Client: The target is the urease accessory protein UreE, from Pseudomonadota: MQRIIEILPAGSWPEAAATEIFAADYEGRHRRRLVIDLQSGEKVLLDLEHARLLHAGDGLKLEDGRIILVRSLPEELMEVTAGNSLHLLRLAWHIGNRHLPAAIEEHRILIRHDHVIADMIHGLGGHVHMVMAAFDPESGAYAGRVGVHQHDNGHAHHSHN

The starting design is an 84-residue minibinder: QYTRRELFYIARALYNKGKRYMVQSRERAAEAERVAARSSGEEGEEEVERLLKEAADLRRRANRMFKTAEELAERLQRAIEEEQ

How does it sit on the target?

Consultant: All structures and outcomes here are computed predictions, with no lab measurement behind them. The binder's first helix lies across the target's Ile21, Ala23, Arg71, Leu73 and Pro74, with salt bridges from binder Glu6 to target Arg71 and from binder Lys17 to target Asp25. On its second helix, Arg61 and Arg64 pair with target Glu76.

Client: The first round changes binder Leu14, which rests against target Leu73 and Pro74, to Lys. Does that make it a weaker binder?

Consultant: Yes, far weaker in the prediction, with no reliable pose. A charge probably suits this nonpolar patch poorly. Leu14 stays.

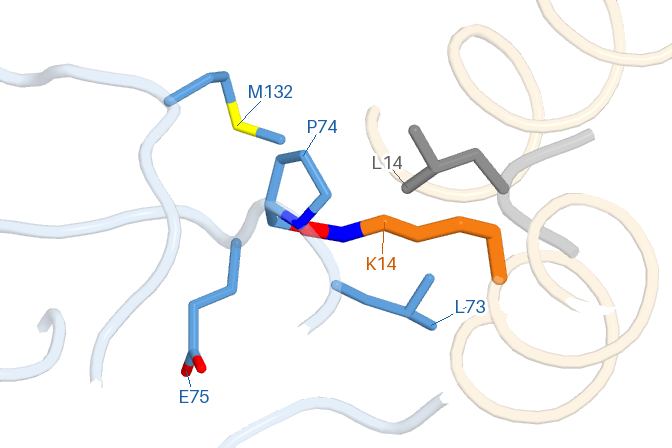
Binder Leu14 to Lys, with the old side chain gray, the new one orange, and target residues including Leu73 and Pro74 blue. Dashes in these pictures mark polar contacts in a single prediction; the description keeps to bonds found in a majority of the models.

Client: Next come binder Tyr9 to Lys, Ala13 to Val and Ala55 to Thr. Tyr9 touches target Ile21 and Ala23, Ala13 grazes target Leu73, and Ala55 has no steady contact. Do they weaken the interaction?

Consultant: Yes, the predicted interaction weakens greatly, and all three are dropped. The pose becomes uncertain. Losing the tyrosine's packing may matter, but this round cannot separate the mutations.

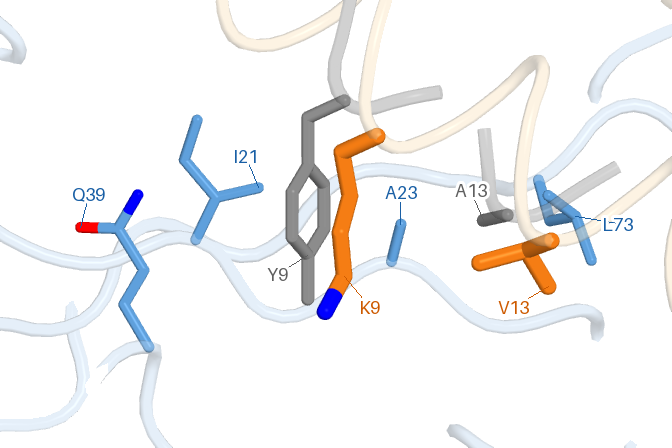
Binder Tyr9 to Lys and Ala13 to Val, beside target Ile21, Ala23 and Leu73.

Client: Binder Lys17 pairs with target Asp25. Does Lys17 to Asp leave affinity intact?

Consultant: No, predicted affinity drops, so Lys17 remains. No dependable pose emerges, but the swap likely replaces an attraction with repulsion between two acids.

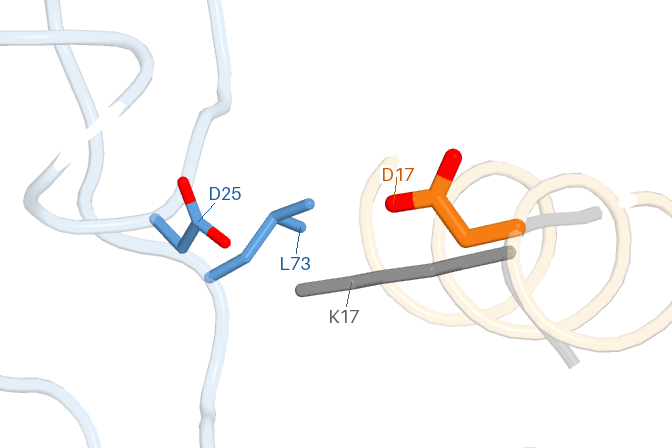
Binder Lys17 to Asp, near target Asp25 and Leu73.

Client: Binder Ala13 only brushes target Leu73. Does Ala13 to Gln make a weaker binder?

Consultant: No, a stronger one by prediction, and it becomes the best design so far. Gln13 lightly touches target Ala23 and Leu73, while binder Tyr9 gains contact with target Phe22. The longer side chain may fill space that alanine leaves open.

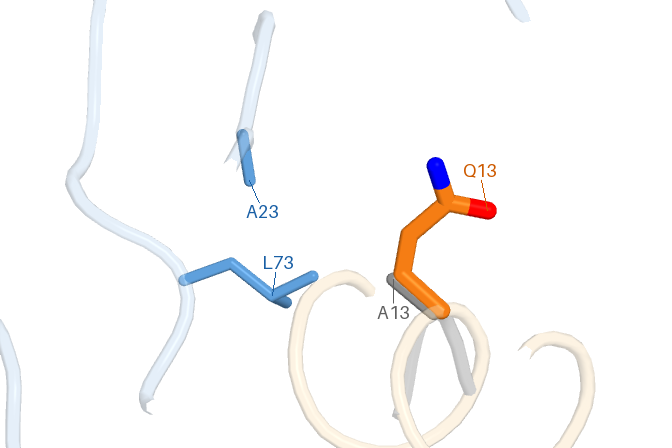
Binder Ala13 to Gln, with target Ala23 and Leu73.

Client: On that design come Tyr2 to Phe, Arg12 to Val and Lys17 to Arg. The old residues respectively lean on target Arg71, graze target Gln39 and pair with target Asp25. Does the interaction weaken?

Consultant: Yes, the modelled interaction is much weaker, so none is kept. Phe2 and Arg17 preserve the old contacts, Val12 loses touch, and binder Tyr9 leaves target Phe22. These modest shifts don't readily explain so large a drop.

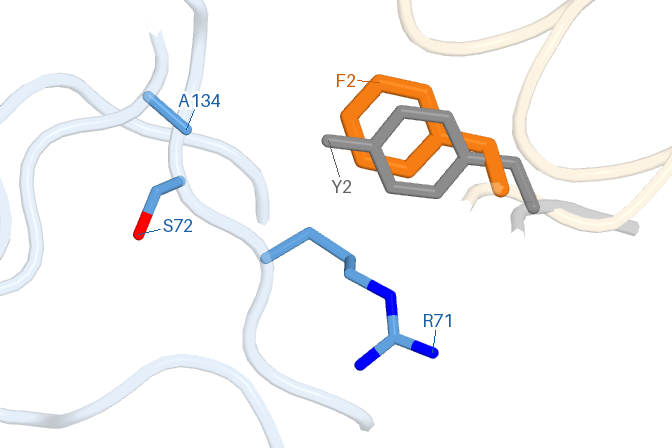
Binder Tyr2 to Phe, near target Arg71, Ser72 and Ala134.

Client: Now take binder Tyr2 to Asn, Glu6 to Arg and Arg61 to Ala. Tyr2 and Glu6 meet target Arg71, and Arg61 pairs with target Glu76. Is affinity left intact?

Consultant: No, computed affinity falls steeply, the placement is unclear, and the set is discarded. Removing two salt bridges and putting a positive charge near target Arg71 could both contribute.

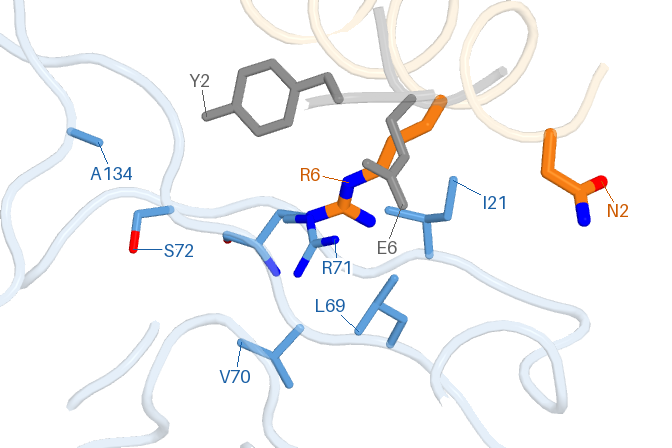
Binder Glu6 to Arg and Tyr2 to Asn, with target Ile21, Leu69 and Arg71.

Client: Binder Ile10 sits against target Pro74. Does Ile10 to Trp make a weaker binder?

Consultant: Yes, it is predicted to be far weaker, and no trustworthy pose is found. Tryptophan is probably too bulky for this spot, so Ile10 stays.

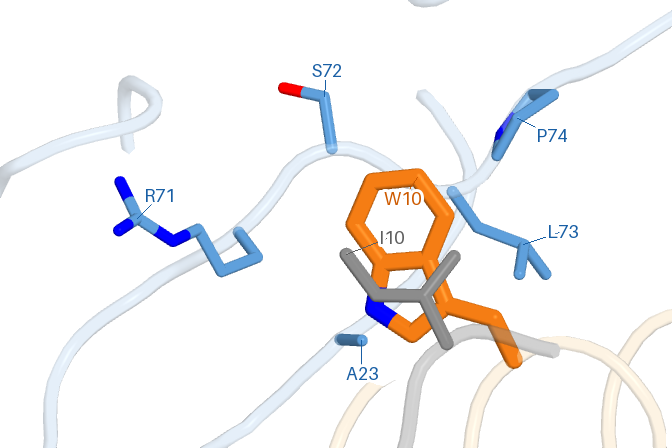
Binder Ile10 to Trp, beside target Arg71, Leu73 and Pro74.

Client: Binder Gln13 skims target Ala23 and Leu73. Does Gln13 to Leu weaken the interaction?

Consultant: No, the predicted interaction is essentially unaffected, and Gln13 is retained. Leu13 presses against target Leu73, while binder Tyr9 loses target Phe22. Reach may matter more than polarity here.

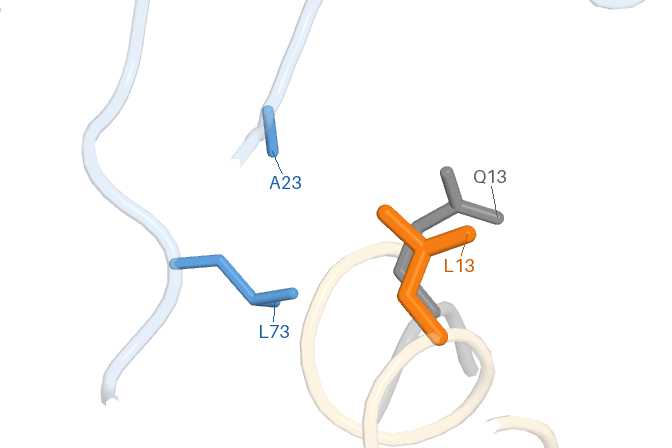
Binder Gln13 to Leu, with target Ala23 and Leu73.

Client: Binder Tyr9 contacts target Ile21, Phe22, Ala23 and Gln39, and hydrogen-bonds to that isoleucine's backbone. Does Tyr9 to Lys alone leave affinity intact?

Consultant: No, expected affinity drops sharply, so the mutation is rejected. With no settled pose, I can only infer that a charged tip is a poor match for the surface around target Ile21.

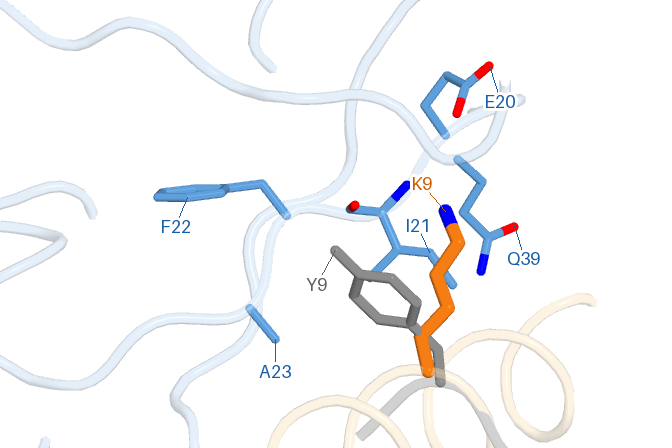
Binder Tyr9 to Lys, near target Ile21, Phe22, Ala23 and Gln39.

Client: Binder Leu14 still covers target Leu73 and Pro74. Does Leu14 to Arg make a weaker binder?

Consultant: Yes, far weaker as modelled, again without a reliable pose. Arginine fares like lysine, suggesting that this target loop needs a nonpolar partner. Leu14 is kept.

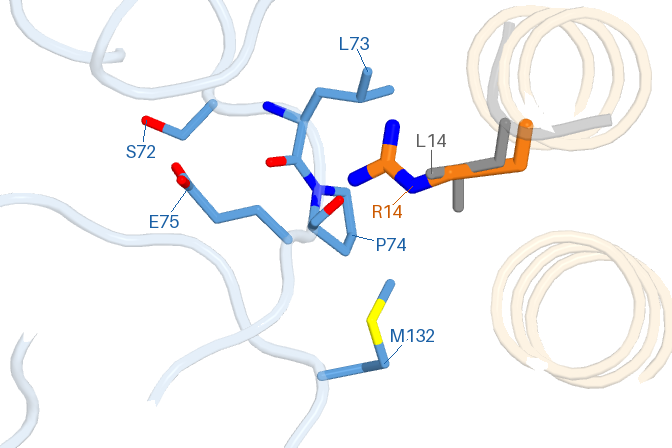
Binder Leu14 to Arg, beside target Leu73, Pro74 and Glu75.

Client: On the binder's second helix, Met65 just reaches target Met132. Does Met65 to Phe weaken the interaction?

Consultant: No, the predicted interaction tightens, making this the best design so far. Phe65 lies against target Glu76 and Met132, although binder Ile10 loses target Pro74. The broad, rigid ring probably covers this surface better than flexible methionine.

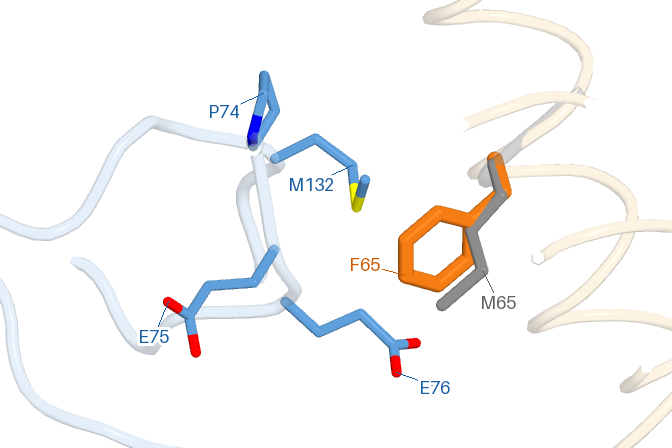
Binder Met65 to Phe, with target Glu76 and Met132.

Client: Binder Arg5 now touches target Ile21 and hydrogen-bonds to the target's Gln39 and Thr19 backbone. Does Arg5 to Lys leave affinity intact?

Consultant: Yes, predicted affinity is about the same, and Arg5 stays. Lys5 keeps only the contact with target Ile21, so those hydrogen bonds seem to add little.

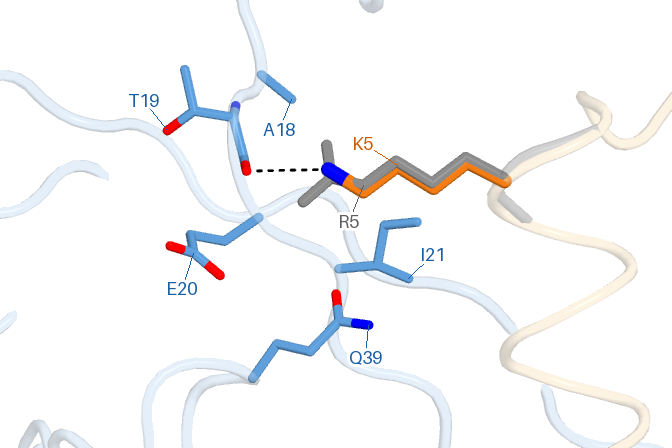
Binder Arg5 to Lys, near target Thr19, Ile21 and Gln39.

Client: Binder Phe65 rests on target Glu76 and Met132. Does Phe65 to Tyr make a weaker binder?

Consultant: No, computed binding is essentially unchanged, so Phe65 carries forward. Tyr65 meets the same residues, suggesting that the ring does the work and the hydroxyl is merely tolerated.

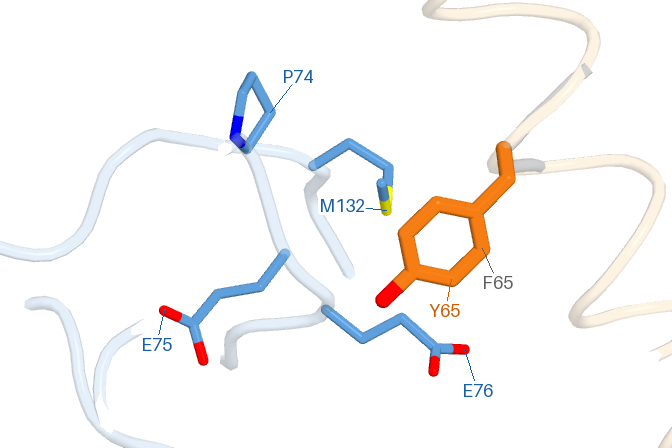
Binder Phe65 to Tyr, beside target Glu76 and Met132.

Client: Binder Tyr9 currently lies against target Ile21, Ala23 and Gln39. Does Tyr9 to Val weaken the interaction?

Consultant: No, the modelled interaction tightens, and this is now the best design so far. Val9 touches only target Ile21. Binder Arg5 gains a salt bridge to target Glu20, and binder Ile10 shifts from target Arg71 to Pro74. A compact nonpolar residue may let the helix settle better, without the charge lysine brings.

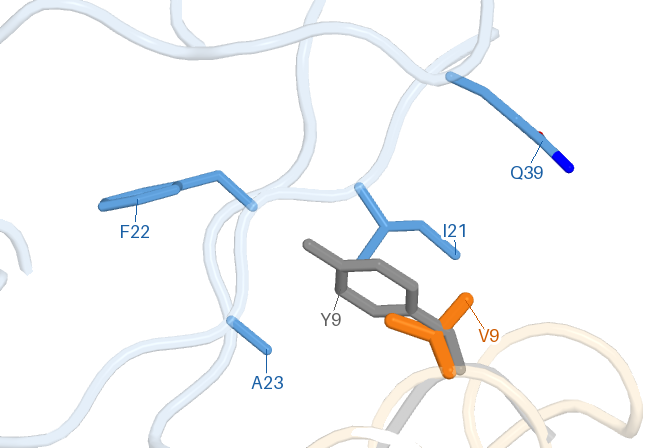
Binder Tyr9 to Val, with target Ile21, Ala23 and Gln39.

Client: Next are binder Gln13 to Glu, Arg34 to Ala and Leu72 to Phe. Gln13 now hydrogen-bonds to the backbone of target Ala23, while the others have no lasting contact. Is affinity left intact?

Consultant: Predicted affinity actually increases, so all three enter the best design so far. Glu13 meets target Leu73, Phe72 reaches target Pro74, and Ala34 stays out of contact. Binder Glu6 adds target Leu69, while binder Arg5 and Ile10 lose their newly gained contacts. The added ring may help, but no mutation can be credited alone.

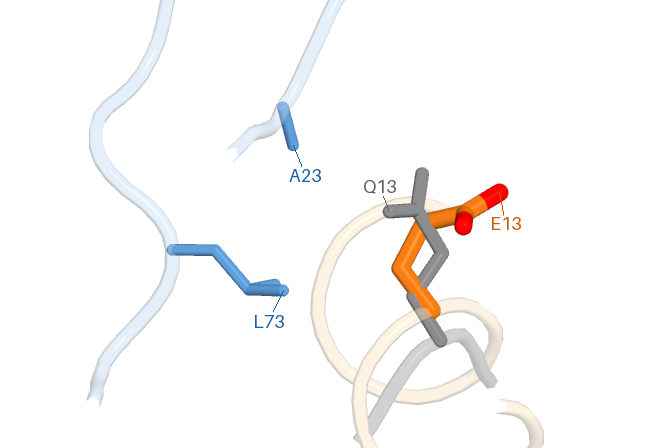
Binder Gln13 to Glu, near target Ala23 and Leu73.

Client: Binder Glu6 pairs with target Arg71 and touches target Ile21 and Leu69, but sits near the like charge of target Glu15. Does Glu6 to Tyr make a weaker binder?

Consultant: Yes, weaker by prediction, so Glu6 remains. Tyr6 leans on target Arg71 without a salt bridge, and binder Tyr2 loses that arginine. The charge pair probably outweighs any repulsion from target Glu15.

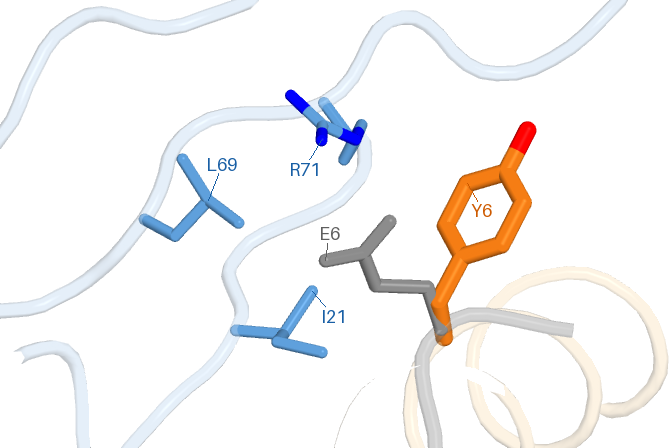
Binder Glu6 to Tyr, beside target Ile21, Leu69 and Arg71.

Client: Consider binder Arg5 to Lys, Glu6 to Asp and Glu13 to Ala. Arg5 touches target Ile21, Glu6 has those same contacts, and Glu13 meets target Leu73. Does the interaction weaken?

Consultant: Yes, the predicted interaction weakens, and none is adopted. Lys5 keeps target Ile21 and bonds to the target's Thr19 backbone. Asp6 holds the salt bridge but loses target Ile21 and Leu69, while Ala13 still touches target Leu73. Shorter side chains at binder positions 6 and 13 may fit less snugly, though their effects aren't separated.

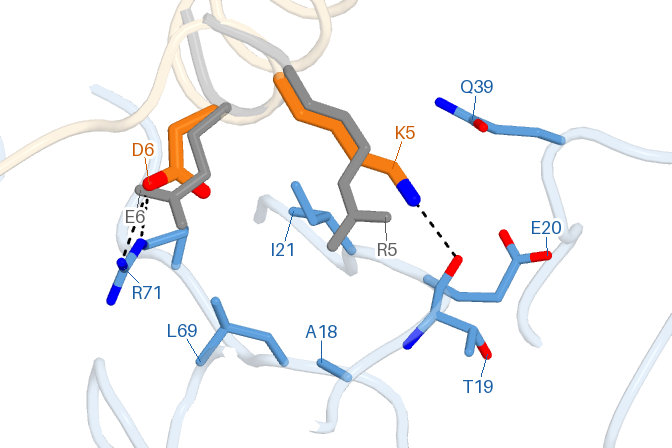
Binder Arg5 to Lys and Glu6 to Asp, with target Thr19, Ile21, Leu69 and Arg71.

Client: Which design comes out best overall?

Consultant: The one carrying Tyr9 to Val, Ala13 to Glu, Arg34 to Ala, Met65 to Phe and Leu72 to Phe: QYTRRELFVIARELYNKGKRYMVQSRERAAEAEAVAARSSGEEGEEEVERLLKEAADLRRRANRFFKTAEEFAERLQRAIEEEQ

It is predicted to bind far better than the start, with a confidently modelled interface.

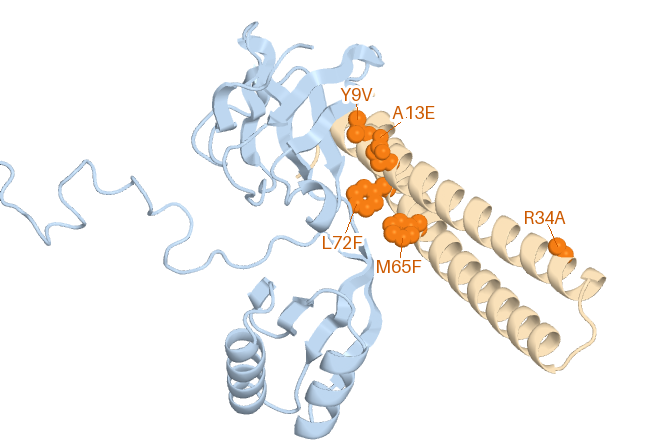
The whole final complex, with the target pale blue, the binder pale orange, and side chains that differ from the start as orange spheres.

Client: What does this target want from a binder?

Consultant: The predictions favor a nonpolar center flanked by salt bridges. On the binder's first helix, that means compact Val9 against target Ile21, Leu14 against target Leu73 and Pro74, and moderate bulk at position 10. Binder position 13 seems to prefer more reach than alanine offers.

On the second helix, they favor an aromatic ring at 65, over target Glu76 and Met132. Binder Phe72 joins Thr68 against target Pro74, though its own benefit is uncertain. Around these, the best design pairs binder Glu6 with target Arg71, binder Lys17 with target Asp25, and binder Arg61 and Arg64 with target Glu76.

In the binder, the predictions argue against positive charges at 9 or 14, tryptophan at 10, an acid at 17, and giving up the salt bridge at 6.